Editing an antibody against a helix-turn-helix regulator

The target is a helix-turn-helix transcriptional regulator from Bacteroidota: MSLSKSPLELYIIEAVKNKRKKLKKSQEDIAKVLGVTVGYIGQIESKKLKSMYSYNQLNELAKYFKCSPKDFMPEEPVEE

The starting antibody Fv, with heavy (HC) and light (LC) chains each numbered sequentially: VH: DVQLQESGPSLVKPSQTLSLTCSVTGDSISINDFSWIRKFPGNRLEYMGYVSRKGDTNYNPSLKSRISITRDTSKNQYYLDLNSVTTEDTATYYCANLEDDYWGQGTLVTVSA VL: DIVLTQSPATLSVTPGNSVSLSCRASQSVRYYFHWYQQKSHESPRLLIKYVLLKNSGIPSRFRGRGRGTRFRLSINSVETEDFGMYFCQQEGSDPATFGGGTKLEIK

Computed backbone of the complex, before any changes:
Amino acid sequence: MSLSKSPLELYIIEAVKNKRKKLKKSQEDIAKVLGVTVGYIGQIESKKLKSMYSYNQLNELAKYFKCSPKDFMPEEPVEE
Amino acid sequence: DVQLQESGPSLVKPSQTLSLTCSVTGDSISINDFSWIRKFPGNRLEYMGYVSRKGDTNYNPSLKSRISITRDTSKNQYYLDLNSVTTEDTATYYCANLEDDYWGQGTLVTVSA
Amino acid sequence: DIVLTQSPATLSVTPGNSVSLSCRASQSVRYYFHWYQQKSHESPRLLIKYVLLKNSGIPSRFRGRGRGTRFRLSINSVETEDFGMYFCQQEGSDPATFGGGTKLEIK
Repeated sequence: MSLSKSPLELYIIEAVKNKRKKLKKSQEDIAKVLGVTVGYIGQIESKKLKSMYSYNQLNELAKYFKCSPKDFMPEEPVEE
Repeated sequence: DVQLQESGPSLVKPSQTLSLTCSVTGDSISINDFSWIRKFPGNRLEYMGYVSRKGDTNYNPSLKSRISITRDTSKNQYYLDLNSVTTEDTATYYCANLEDDYWGQGTLVTVSA
Repeated sequence: DIVLTQSPATLSVTPGNSVSLSCRASQSVRYYFHWYQQKSHESPRLLIKYVLLKNSGIPSRFRGRGRGTRFRLSINSVETEDFGMYFCQQEGSDPATFGGGTKLEIK
């Protein structure tokens, strides 16, 4: 496999992206929330790079989006 | 918001090069991968290739000898060149950022003598 | 190349009824699998990404399931705006490929 992200990681990344887009927020907006560069958010959202949200960062995004951290997770385990 | 728009000729003669431009507003080529996809008569879709945010390319092997995808970051544009076209290259051509689901409106290119 | 085989090729349905569309891959694509909708004279629109996740703005009546080589898209209580072409797509192996499509049409 040539992709650097696992199926679970991609699911979480896309779930965060969906919330961001629903609220019409940019990558820069969530970079400010997390105290990181916009380039780092771009790396996370890339399926080809290994950068990923930490658990604490997902919690901060849930606060920002006013949702539960579980909203970023699939209801069932994903198989690799 | 991001908008993509394809432009170029609607009619190309066999053996010539098909050249299309994708103009992007509201986004930077340096941040996102941009792909070309075409839809043949009969509704078959074919992934053609992409250019990455760093300028690296990846092409469908079925097209690798004929295709070139390039970009101009100063103009927020990226380009498709397809050499030595035949009537079988008649299709609607789309540029797209597949990761974020942004598509151009598509442009029909007919290859005919 | 991974071949995606969609069935049925055409599905006629009366609005209000539910349908299920199938896509089978020639080899496993794991979870690197998506569904697109394309209506007449429009560009494709991503419905479901990574098998299960509805894209932003997609109605709850759309639901994806499957894994590996067998995938389905369900549409509960089809509405008139749902008619058009549906394509599955994989990116688990290069090159990315699309299925041949299912046409959803009014009965």

All structures and binding outcomes here are computed predictions, not measurements.

HC Asp33 forms a salt bridge with target Lys48, and LC Tyr50 rests on target Leu10 and Glu14. Would swapping in HC D33N and LC Y50T upgrade binding?

Result: No, a predicted downgrade, with no reliable bound structure. Losing the charge, the ring or both may be responsible.

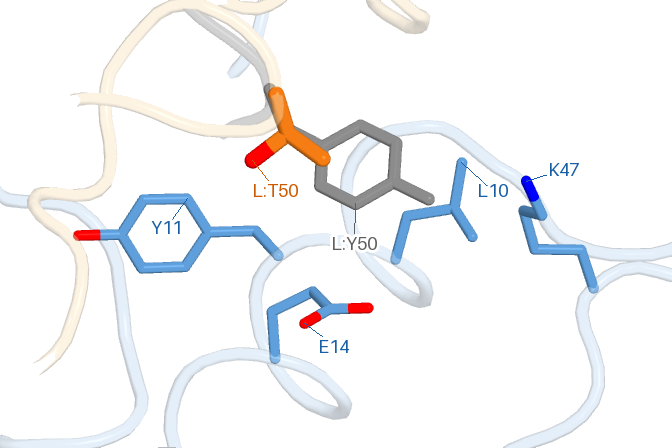
LC Y50T near target Leu10 and Glu14, with the old side chain gray, the new one orange and target residues blue. Dashes in these pictures mark polar contacts in a single prediction; the text follows the consensus of the predictions, so the two can differ.

HC Asp33 pairs with target Lys48, HC Arg53 grazes target Gln43 and its neighbors, and HC Glu99's backbone hydrogen-bonds to target Lys17. What word describes the effect of HC D33S, R53F and E99K?

Result: Decline, as modelled. No dependable pose emerges; trading away acids may suit this lysine-rich surface poorly.

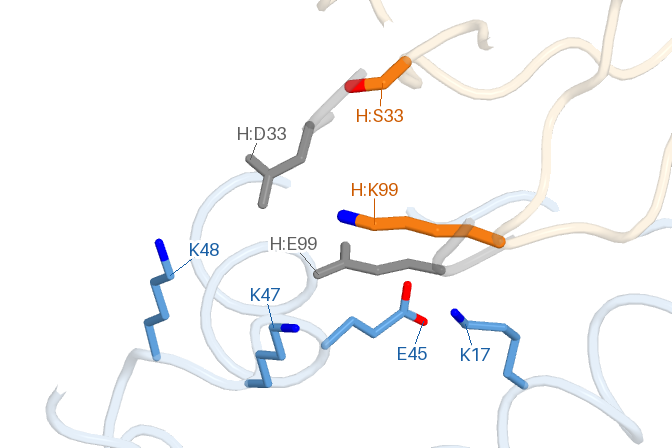
HC E99K and D33S with target Lys17 and Lys48.

LC Tyr31 and Tyr32 flank target Pro7, the latter also bonding to target Lys5's backbone, while LC Lys54's backbone bonds to target Asn18. Does the LC Y31F, Y32F, K54I variant retain less affinity than the current lead?

Result: No, predicted affinity is about the same, so the starting design stays. The bond to target Lys5 disappears with the hydroxyl, while that to Asn18 survives.

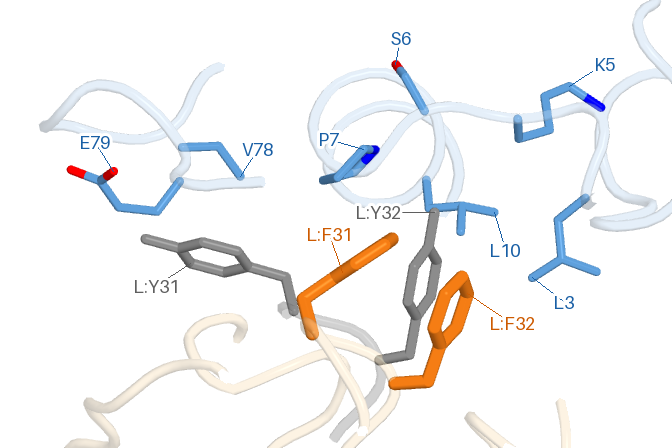
LC Y31F and Y32F around target Lys5, Pro7 and Leu10.

LC Lys49 pairs with target Glu14, LC Tyr50 covers target Leu10 and Glu14, and LC Asn55 brushes target Asn18. Would LC K49R, Y50T and N55K be an upgrade?

Result: No, a computed downgrade, with placement uncertain. Both variants carrying LC Y50T fare this way, suggesting the ring matters.

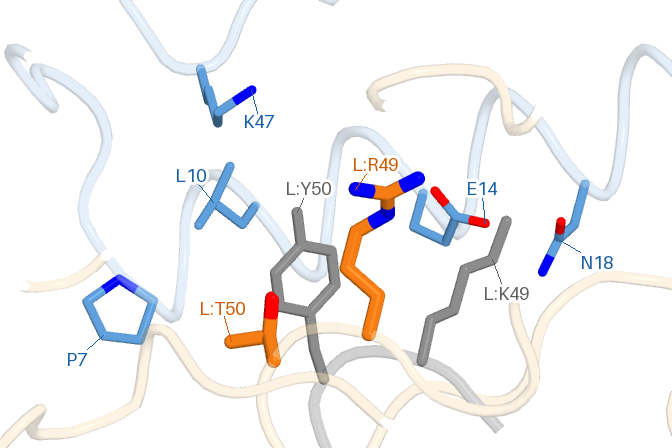
LC Y50T and K49R with target Leu10, Glu14 and Asn18.

LC Tyr31 contacts target Pro7, Val78 and Glu79, LC Ser56 skims target Asn18, and LC Glu91 pairs with target Lys47. What follows from LC Y31N, S56N and E91D?

Result: Improvement is predicted, making this the current lead. LC Asn31 keeps only target Pro7, and LC Asp91 holds target Lys47 through its own backbone. LC Asn56 packs against target Asn18 and bonds to its backbone, a plausible source of the gain.

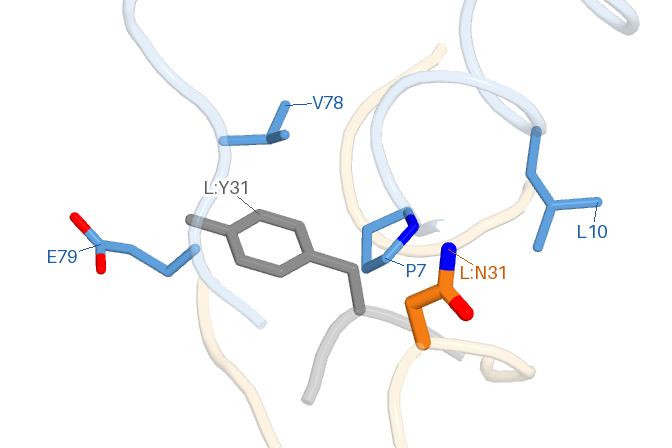
LC Y31N with target Pro7, Val78 and Glu79.

LC Asn55 grazes target Asn18, and LC Asp91's backbone bonds to target Lys47. Do LC N55F and D91E leave less affinity?

Result: Yes, less is predicted. The ring makes little contact, LC Glu91 regains its salt bridge, and the binder shifts, bringing LC Arg30 onto target Pro7 and Glu80. These gains do not explain the decline.

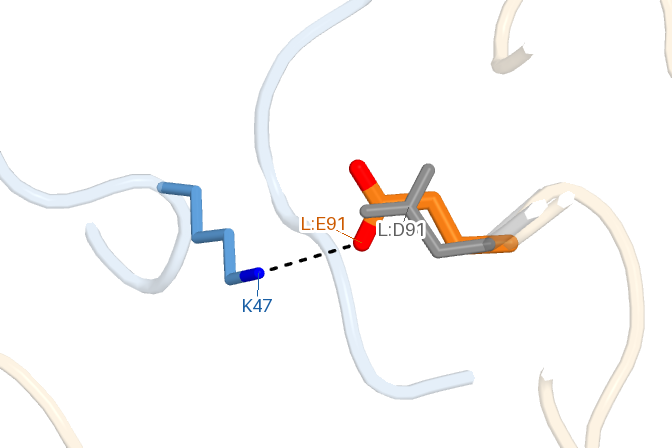
LC D91E beside target Lys47, with the old binder overlaid on the new pose.

LC Asn31 touches target Pro7, and LC Asn56 bonds to target Asn18. Suppose LC N31M and N56L go in: is that an upgrade?

Result: No, more of a wash in the prediction, and neither is kept. LC Met31 adds target Glu79, and LC Leu56 lies against target Lys21 and Lys22. This packing may offset lost hydrogen bonds to target Asn18 and Lys47.

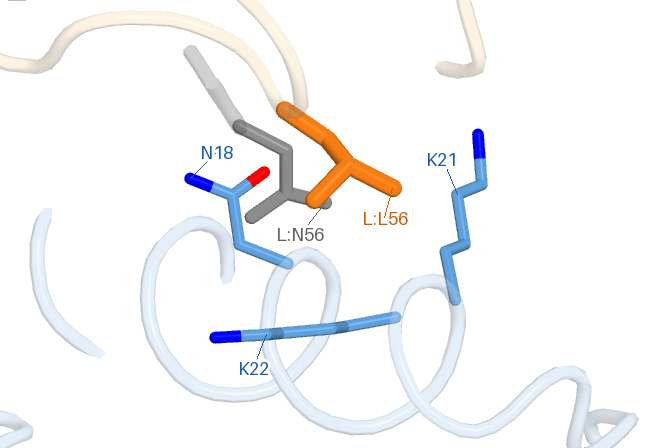
LC N56L with target Asn18, Lys21 and Lys22.

LC Asn31 meets target Pro7, LC Leu53 sits on target Tyr11 and Glu14, and LC Gly92 has no stable contact. How would one sum up LC N31Y, L53V and G92V?

Result: Large predicted improvement, and all three are carried forward. LC Tyr31 now bonds to the backbone of target Glu79 and Glu80, LC Val53 keeps leucine's partners, and LC Val92 brushes target Leu3. Gripping the target's tail may help outweigh HC Asp100's lost salt bridge to target Lys21, though no edit is isolated.

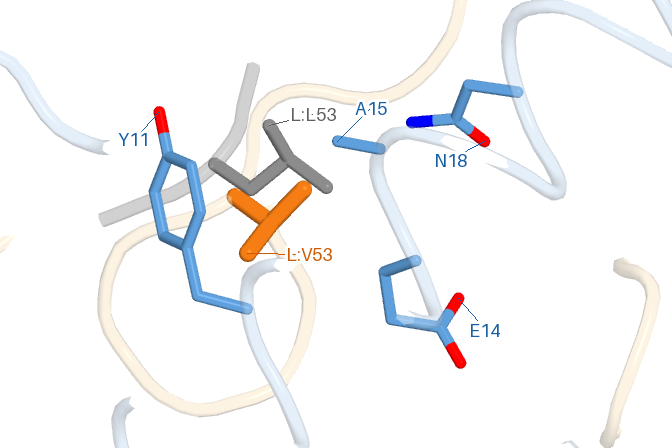
LC L53V against target Tyr11 and Glu14.

LC Lys54's backbone bonds to target Asn18, which LC Asn55 only skims. Does the LC K54L, N55Q variant retain less affinity?

Result: No, it is expected to hold more and becomes the current lead. The backbone bond persists, and LC Gln55 grazes target Glu14 and Asn18. The benefit may be indirect: HC Glu99 gains a salt bridge to target Lys17, and LC Val92 settles onto target Leu3.

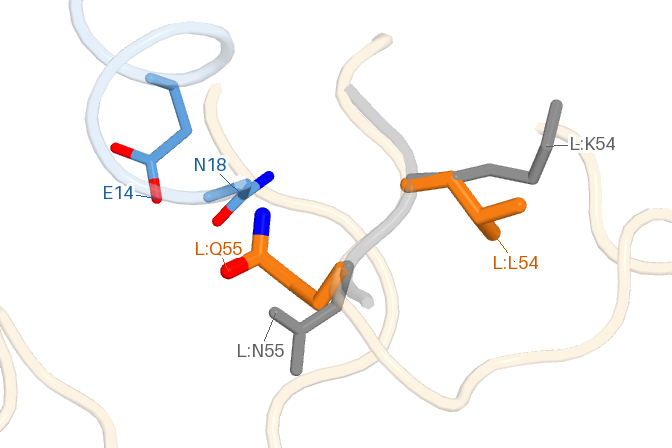
LC K54L and N55Q near target Glu14 and Asn18.

HC Ile31 brushes target Gln27, LC Leu54's backbone bonds to target Asn18, and LC Ser93 lacks a steady partner. Would HC I31S with LC L54R and S93T be an upgrade?

Result: No, a modelled wash, so the current lead stays. HC Ser31 and LC Thr93 make no lasting contact. LC Arg54 keeps the backbone bond, probably why this position accepts varied side chains.

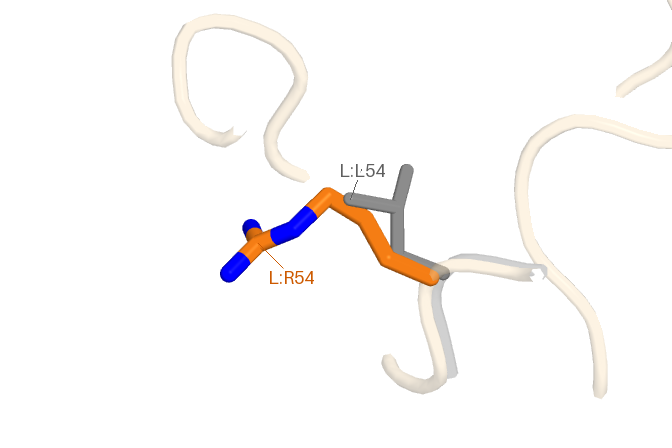
LC L54R, with no target residue near enough to draw.

HC Asp33 now has no stable contact, LC Val53 rests on target Tyr11 and Glu14, and LC Asp91 has a salt bridge to target Lys47. Briefly, what comes of HC D33I with LC V53H and D91Y?

Result: Steep predicted decline. HC Ile33 stays unengaged, while LC His53 leaves target Tyr11 and bonds to Ala15 and Asn18. Losing that packing, the salt bridge and LC Leu54's backbone bond could each contribute.

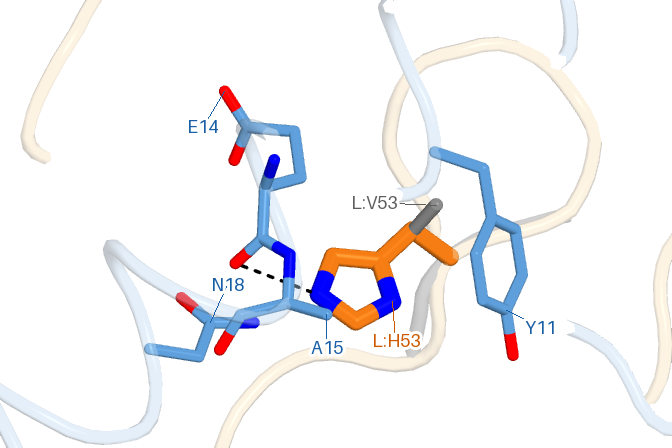
LC V53H with target Tyr11, Ala15 and Asn18.

HC Ile31 skims target Gln27, LC Leu52 contacts target Tyr11 and Val78, and LC Val92 meets target Leu3. Do HC I31S and LC L52R and V92I leave less affinity?

Result: Yes, far less, as computed. LC Ile92 keeps its partner, but LC Arg52 loses target Val78 and LC Tyr31 releases target Glu79. A charge probably suits the nonpolar patch under LC 52 poorly.

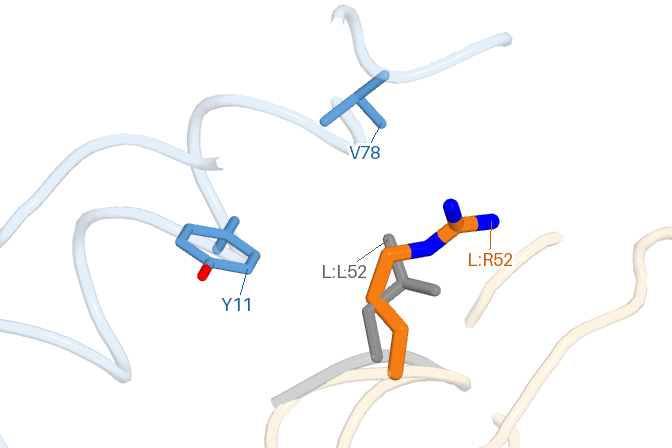
LC L52R beside target Tyr11 and Val78.

LC Val92 lies against target Leu3, while LC Asp94 has no regular partner. Suppose LC V92I and D94E go in: does binding get an upgrade?

Result: No, a predicted wash, and neither is adopted. Both edits conserve chemistry and leave these contacts unchanged.

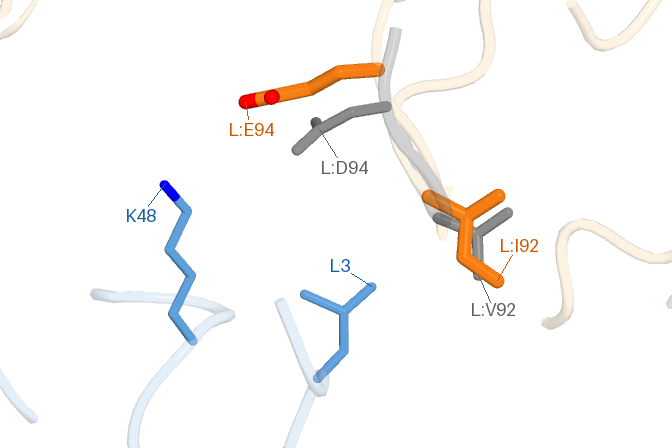
LC V92I and D94E with target Leu3 and Lys48.

HC Ile31 grazes target Gln27, LC Val53 covers target Tyr11 and Glu14, and LC Asn56 engages target Asn18 and Lys22. What, in short, is the consequence of HC I31S with LC V53N and N56S?

Result: Sharp computed decline. LC Asn53 adds a bond to target Tyr11's backbone, but LC Ser56 loses the one to target Asn18. LC Tyr31 moves from target Glu79 toward Lys5, and HC Glu99's salt bridge breaks. The new bonds apparently cannot compensate.

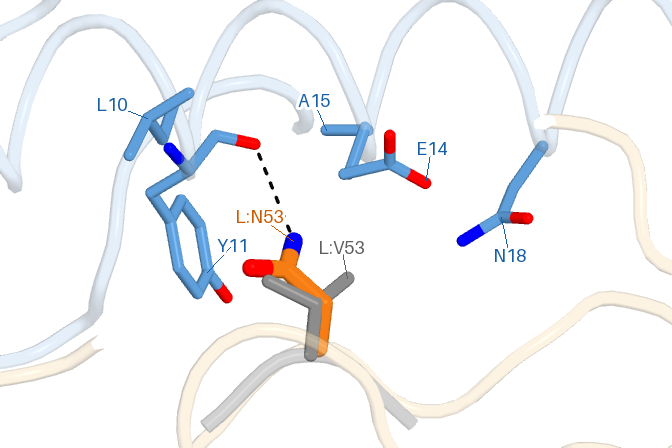
LC V53N with target Tyr11 and Glu14.

HC Asp33 is unengaged, LC Tyr50 rests on target Leu10, and LC Val92 on target Leu3. Does HC D33Q with LC Y50D and V92E retain less affinity?

Result: Yes, much less is expected. LC Asp50 sits near target Glu14, where like charges probably repel. LC Glu92 leaves target Leu3, and LC Tyr32 loses target Leu3 and Lys5.

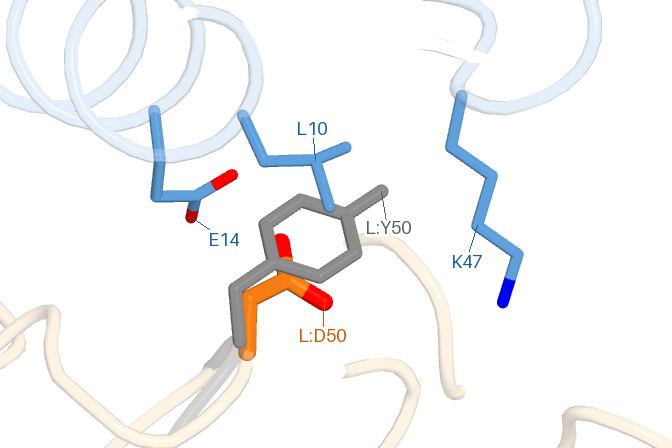
LC Y50D near target Leu10 and Glu14.

LC Leu52 spans target Tyr11 and Val78, and LC Asn56 bonds to target Asn18's backbone. Would swapping in LC L52F and N56K be an upgrade?

Result: No, a large predicted downgrade. LC Phe52 keeps both partners, and LC Lys56 lies against target Asn18, Lys21 and Lys22. Salt bridges to target Lys17 and Glu79 vanish, perhaps because added bulk or positive charge disturbs the fit.

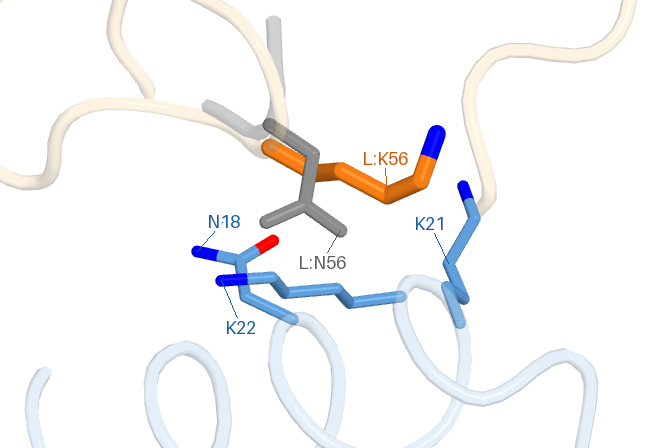
LC N56K with target Asn18, Lys21 and Lys22.

LC Tyr50 contacts target Leu10, and LC Val92 target Leu3. Which word captures the effect of LC Y50K and V92Y?

Result: Decline, by prediction. Both contacts remain, and LC Lys50 pairs with target Glu14. However, HC Glu99 nears that same acid, while LC Tyr32's hydrogen bond and LC Asp91's salt bridge disappear, likely outweighing the new pair.

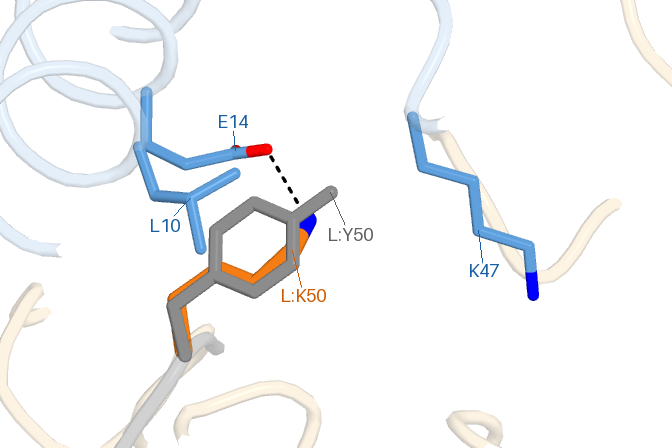
LC Y50K with target Leu10, Glu14 and Lys47.

The best design comes from the ninth step and carries LC L53V, K54L, N55Q, S56N, E91D and G92V. Its interface is confidently modelled, and it is predicted to bind far better than the start: VH: DVQLQESGPSLVKPSQTLSLTCSVTGDSISINDFSWIRKFPGNRLEYMGYVSRKGDTNYNPSLKSRISITRDTSKNQYYLDLNSVTTEDTATYYCANLEDDYWGQGTLVTVSA VL: DIVLTQSPATLSVTPGNSVSLSCRASQSVRYYFHWYQQKSHESPRLLIKYVLVLQNGIPSRFRGRGRGTRFRLSINSVETEDFGMYFCQQDVSDPATFGGGTKLEIK

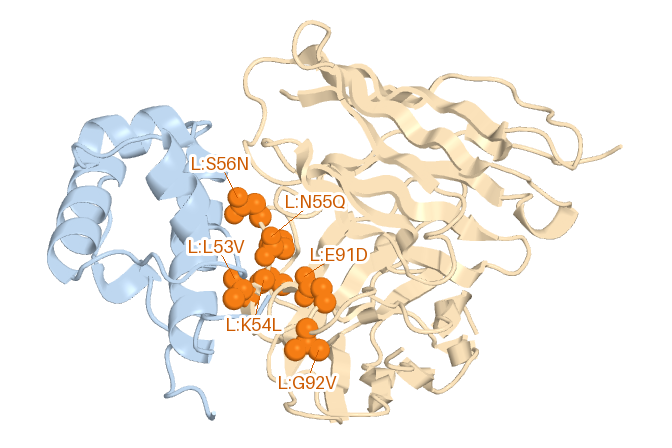
The final complex, target pale blue and binder pale orange, with side chains that differ from the start as orange spheres.

What does this target want from a binder? Since edits came in groups, individual preferences are inferred. The predictions favor aromatic rings at LC 31, 32 and 50 around target Pro7 and Leu10, with LC Tyr31 also bonding to the target's tail. They favor modest nonpolar side chains nearby: LC Leu52 and Val53 on target Tyr11, and valine or isoleucine at LC 92 on target Leu3.

Around this core, the favored design holds target Asn18 with LC Asn56 and the backbone of LC 54. HC Glu99 and Asp100 pair with target Lys17, LC Asp91 with target Lys47, LC Lys49 with target Glu14, and LC Arg67 with target Glu79. The predictions disfavor variants with small or charged residues at LC 50, bulkier ones at LC 52, polar ones at LC 53 or lysine at LC 56, even when a new bond appears.